# Shaping a nanobody against an E. coli repeat protein

The target is a tetratricopeptide repeat protein from Escherichia coli, or possibly one domain of it. The site in question lies on its helices.

Target sequence: MAQHSLACMYRDGEGVEVDDEQAFKWCQKSAEQGYAEAQYHLATMYIDGRGVDVDYQQVVYWLNLSADQKYSKA

Starting nanobody: EVQLVESGGGLVQAGGSLRLSCAASGSDYISLFQRWYRQAPGKQRELVASIISESFTDYVDSVKGRFTISRDNAENTLYLQMNSLKPEDTAVYYCWDLINSGEYRIYWGQGTQVTVSS

This is the structural model for those sequences.
């Protein structure tokens, strides 16, 4: 939760300058802890090359993890 | 080769509705993640809506509650239902598809014009 909030702050420049590398770093940590929203956000960063090089295999990995959580809770 | 074809654009008065469609040619591929983007004159292309599967959707704030992204897997067609249209929605709308047809690639449609008059 806090790590995802830090990612959003750096992405959007909320109280800090926009920094895609920091946004990626915090988003990655949050996604690794299993937060579905962070996993989705991390996949979008790999799609857009924000803070990380574009990597479609990483996109697939994180999207599937995020989507599985949504379906499991339904 | 996969080809995305948008349709459903046009001229509509403010408050009106349009339904955009994006059909992919071919039958031997799997769409993993699909999006609609738009580009207004003089502006950068911006994300409008995203869908993973039939039930996991996301929207930019400016279209929430007015636009609905969906897809029909049997018809291999992505949709964008646009209600309560405003002049600021005027743009060329592009479909975007992450497709596995032996390898993962992003495909873009050529775009369809949506013009909303006041």

Numbering runs sequentially along each chain, without an antibody scheme. Every structure and outcome here is computed, with nothing measured in a lab.

## L to Q at position 32

Does this substitution help the nanobody engage its target?

Result: Yes, it is predicted to help. In CDR1, both leucine and the more polar glutamine rest against the target's V60, so the contacts leave the gain unexplained. Q32 carries forward.

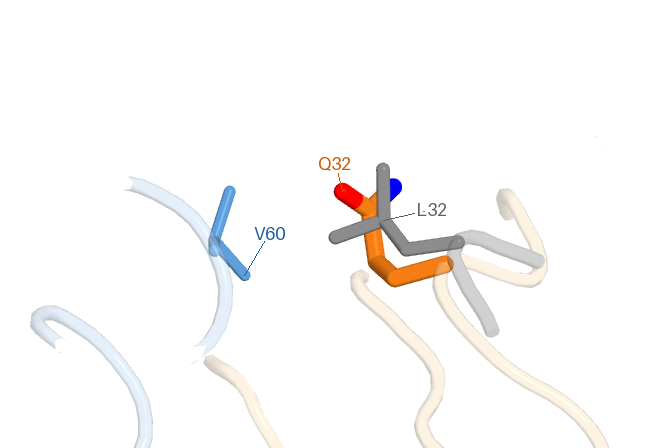
L to Q at position 32 beside V60, with the old side chain gray, the new one orange and target residues blue. Each close-up shows one of several predicted models, with close polar atoms joined by dashes; some don't hold up in repeat predictions, and the text doesn't count them.

## L to Q at position 98

Does this mutant attach better than before?

Result: No, it is predicted to attach far less well. L98 in CDR3 lies against the target's Y56, while the mutant has no reliable placement. A polar amide probably suits this greasy spot poorly. L98 stays.

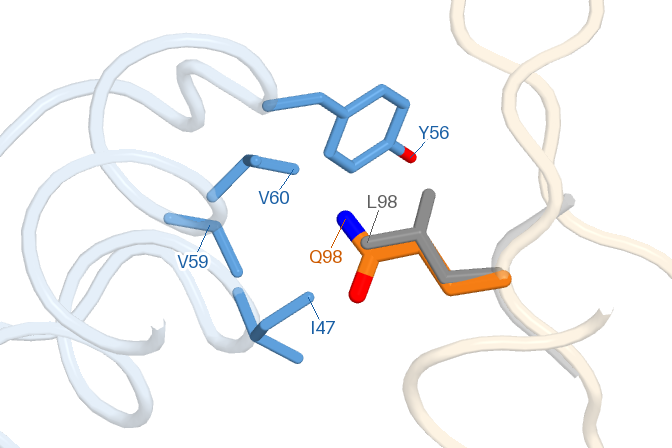
L to Q at position 98, overlaid on the earlier pose near target I47, Y56, V59 and V60.

## F to W at position 33, E to F at 54, D to W at 58, Y to T at 104

Do these substitutions make a better or a worse binder?

Result: A worse one, by prediction. Beforehand, F33 meets target Y40, I47 and L63, E54 grazes Y71, D58 hydrogen-bonds to Y40, and Y104 covers Y56, Q57 and V60. The mutant's position is uncertain, and blame cannot be assigned. All four are dropped.

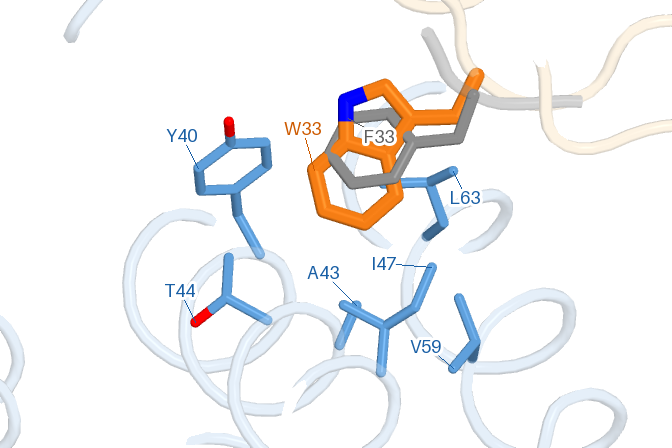
F to W at position 33, near target Y40, T44, I47 and L63.

## F to L at position 33, E to N at 54, D to Y at 58, I to P at 99

True or false: this mutant would outperform the best design so far.

Result: False, it is expected to fall far behind, with no dependable pose. F33's ring and D58's hydrogen bond to target Y40 both go. I99 has no steady contact, but proline could distort CDR3. The causes cannot be separated, and nothing is kept.

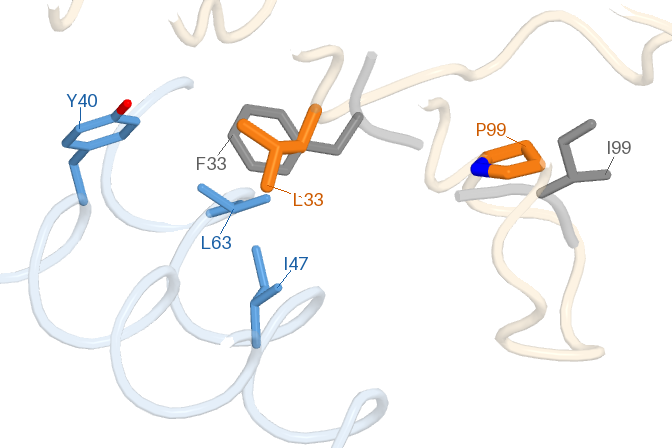
F to L at position 33 and I to P at 99, with target Y40, I47 and L63.

## R to K at position 35, F to D at 56

Is there any binding benefit from this pair?

Result: None, it is a predicted liability. The binder's R35 touches target I47 and forms a salt bridge with D48, while F56 in CDR2 spans Y40, S66, A67 and K70. Lysine keeps the charge, but aspartate gives up a broad nonpolar surface, a plausible though untested cause. The mutant has no trustworthy pose and is dropped.

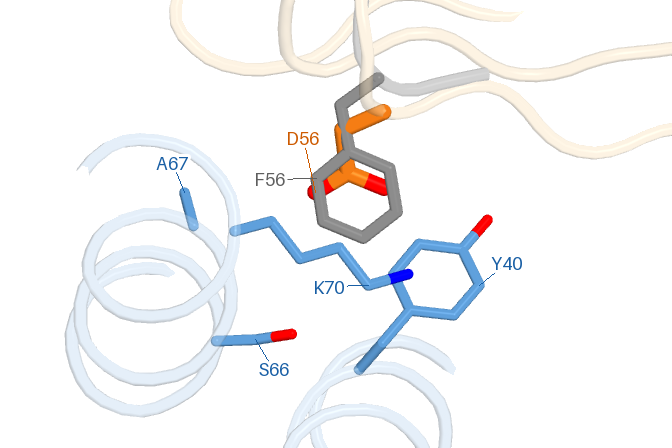
F to D at position 56, overlaid on the earlier pose near target Y40, S66, A67 and K70.

## I to L at position 52, S to T at 53

Are these CDR2 substitutions beneficial for engaging the target?

Result: Yes, together they are predicted to be. I52 touches target Y40 and L63, whereas L52 keeps only L63. T53 brushes Y71, where serine had no steady contact, and R35's salt bridge disappears. These contacts do not explain the gain. Both substitutions carry forward.

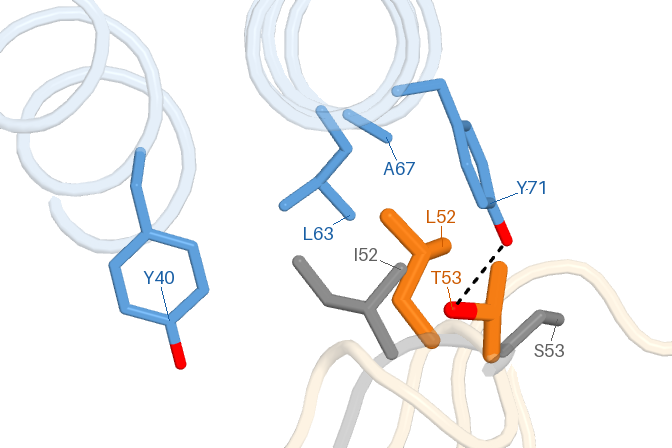
I to L at position 52 and S to T at 53, near target Y40, L63, A67 and Y71.

## S to Y at position 50, F to M at 56

Does the nanobody now attach better?

Result: No, predicted attachment is far weaker, and the pose is unresolved. S50 only skims target Y40, while F56 lies against Y40, S66 and A67. Tyrosine may crowd the interface, or flexible methionine may replace a flat ring poorly. Neither is kept.

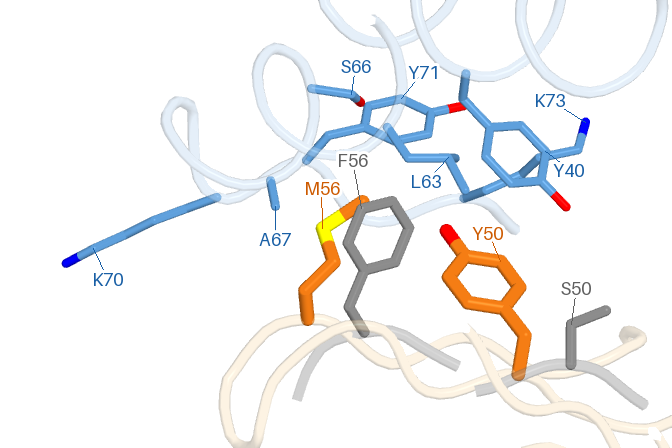
S to Y at position 50 and F to M at 56, near target Y40, S66 and A67.

## F to L at position 33, S to D at 55

Is this a better or a worse binder?

Result: A worse one, as modelled. Of F33's target partners, Y40, I47 and L63, leucine retains only L63. Position 55 trades a faint touch on Y71 for a backbone hydrogen bond to K70. The lost packing may outweigh that bond. Both are dropped.

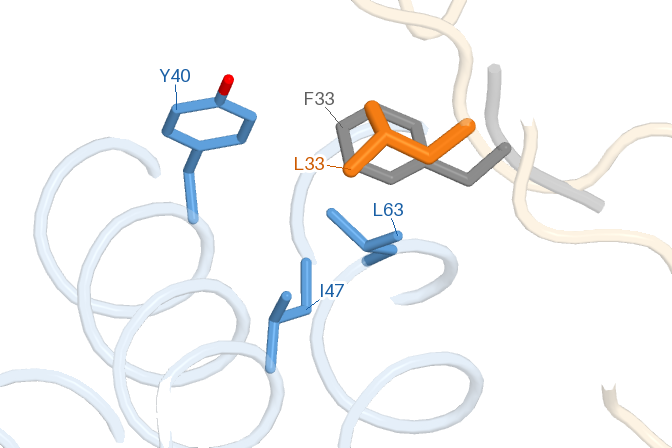
F to L at position 33, beside target Y40, I47 and L63.

## F to A at position 33

True or false: this mutant would beat the best design so far.

Result: False, it is predicted to underperform. Alanine loses F33's hold on target Y40, I47 and L63, and D58's hydrogen bond goes too, although R35's salt bridge returns. This lone substitution suggests that the ring's bulk matters. F33 stays.

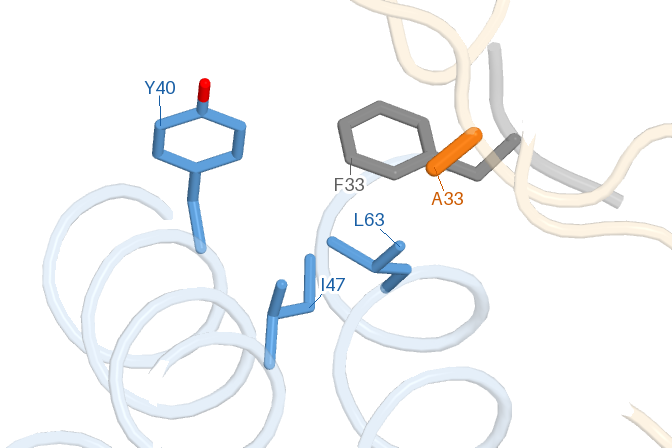
F to A at position 33, beside target Y40, I47 and L63.

## T to I at position 53, W to D at 96

Does binding benefit from this pair?

Result: No, it is predicted to suffer. Position 53 loses its light touch on target Y71, and position 96 its packing against I47, a poor partner for aspartate. Contacts shift elsewhere: R35 regains its salt bridge, S50 replaces D58 in bonding to Y40, and I106 reaches I47, but Q32 leaves V60 and F56 leaves S66. Losing tryptophan is the likelier culprit, and both are dropped.

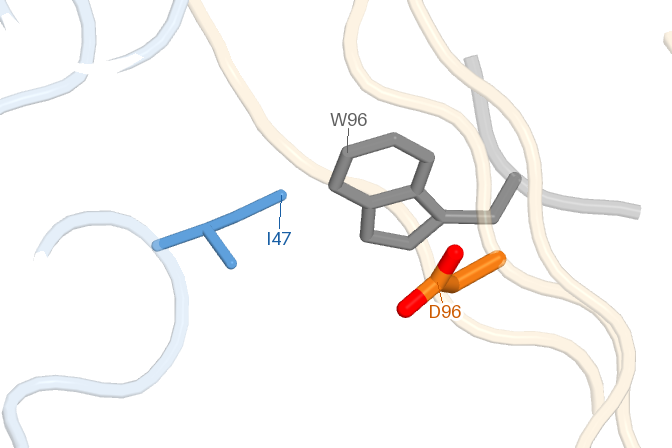
W to D at position 96, beside target I47.

## F to P at position 33, L to F at 52

Do these substitutions improve engagement?

Result: No, they are predicted to be detrimental. F52 adds target N64 and A67 to leucine's contact with L63, but P33 keeps only L63, giving up Y40 and I47. R35's salt bridge returns, and Q32 leaves V60. Extra bulk at 52 apparently cannot replace the ring at 33. Neither is kept.

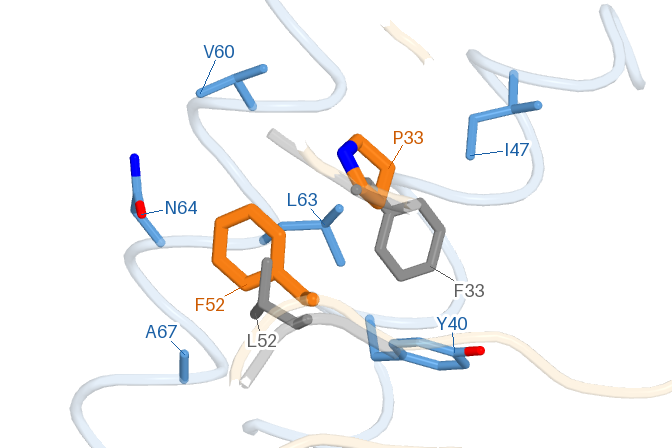
F to P at position 33 and L to F at 52, near target Y40, I47, L63, N64 and A67.

## D to Y at position 58

Does this mutant attach more firmly?

Result: No, less firmly in the prediction. D58 sits against target Y40 and hydrogen-bonds to it, while tyrosine hardly reaches it. A short hydrogen-bond acceptor seems to fit better than a large ring. D58 stays.

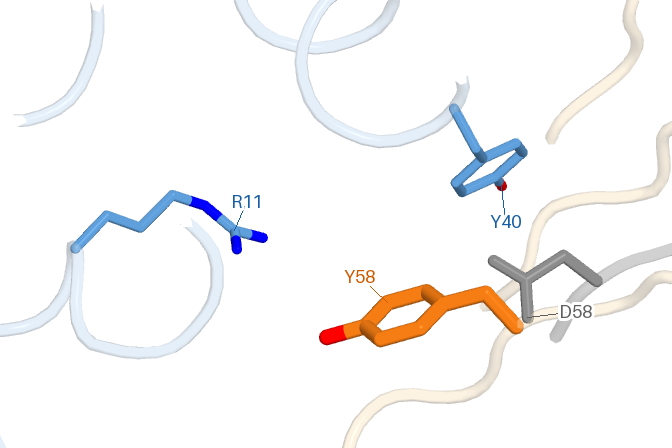
D to Y at position 58, with target R11 and Y40.

## L to F at position 98

Does this make a better or a worse binder?

Result: A better one, by prediction. Leucine contacts target Y56 and V59, and phenylalanine adds I47 and V60, probably filling this hydrophobic patch more fully. Elsewhere, F33 shifts from I47 to T44, I106 reaches I47, and R35's salt bridge returns, while Q32 loses V60 and F56 loses A67. F98 carries forward.

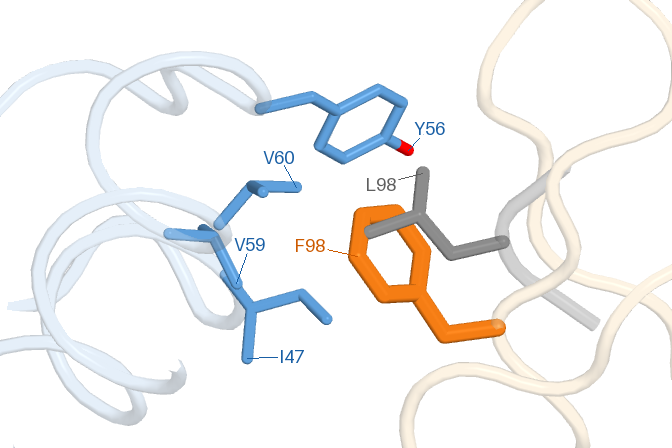
L to F at position 98, among target I47, Y56, V59 and V60.

## Y to L at position 104

True or false: this mutant would surpass the best design so far.

Result: False, the two are predicted to roughly tie. Both CDR3 side chains cover target Y56, Q57 and V60, suggesting that tyrosine's ring and hydroxyl are dispensable. Y104 stays for now.

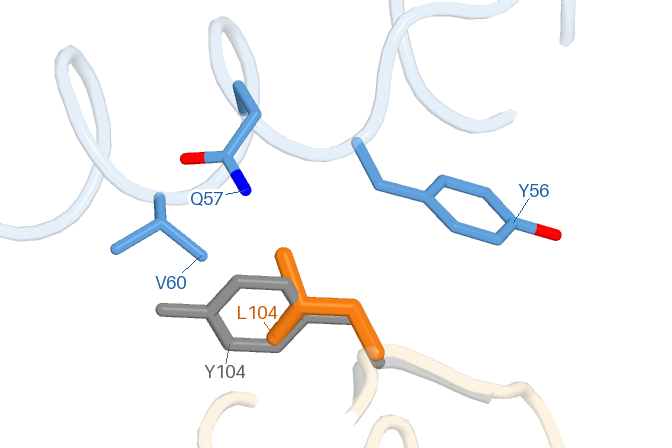
Y to L at position 104, beside target Y56, Q57 and V60.

## Y to F at position 29, Q to L at 32, E to D at 54, Y to L at 104

Is there any binding benefit from this set?

Result: Yes, a predicted benefit. Positions 29 and 54 have no steady target contact before or after. L32 just grazes V60, which glutamine had left, and L104 keeps tyrosine's partners. L104 alone made little difference, and the contacts do not account for the gain. All four carry forward.

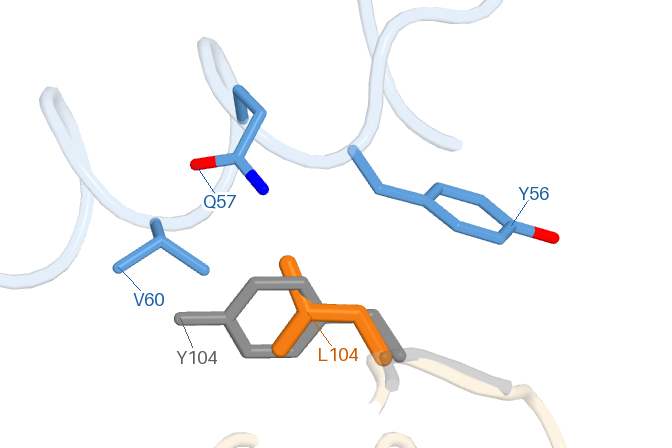
Y to L at position 104 in the combined mutant, beside target Y56, Q57 and V60.

## F to L at position 98

Is this reversal beneficial for engaging the target?

Result: No, it is predicted to be strongly detrimental. F98 contacts target I47, Y56, V59 and V60, while leucine only skims Y56 and V59. I106 loses I47 too. New contacts from F33 and R35 to I47, and from D58 to Y40, apparently cannot compensate. F98 stays.

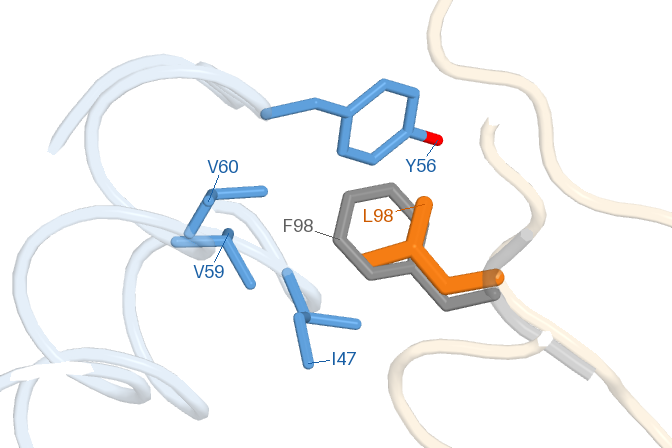
F to L at position 98, among target I47, Y56, V59 and V60.

## What this target wants

The best design overall carries F29, L52, T53, D54, F98 and L104, with position 32 back at leucine. It is predicted to bind far better than the start, with moderate confidence in the modelled interface.

Final nanobody: EVQLVESGGGLVQAGGSLRLSCAASGSDFISLFQRWYRQAPGKQRELVASILTDSFTDYVDSVKGRFTISRDNAENTLYLQMNSLKPEDTAVYYCWDFINSGELRIYWGQGTQVTVSS

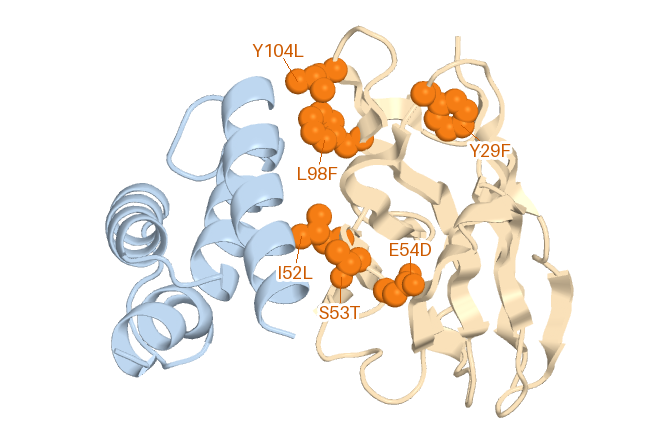
The final complex, with the target pale blue, the binder pale orange and side chains changed from the start as orange spheres.

The predictions favor broad hydrophobic coverage of the helices. The clearest preferences are for phenylalanine at binder position 98, against target I47, Y56, V59 and V60, and at 33, against Y40, T44 and L63. F56, over target Y40, S66 and K70, and W96, on I47, also look worth keeping, though neither was changed alone.

Around these rings, the binder's L52 covers target L63 and A67, its I106 meets I47 and Y56, and its position 104 accepts leucine or tyrosine. Binder position 58 prefers aspartate to tyrosine. The salt bridge from R35 to target D48 is present at the end, but does not track the outcomes.

Above all, the predictions argue against smaller or polar side chains at binder position 98, and against giving up the ring at 33 for contacts elsewhere.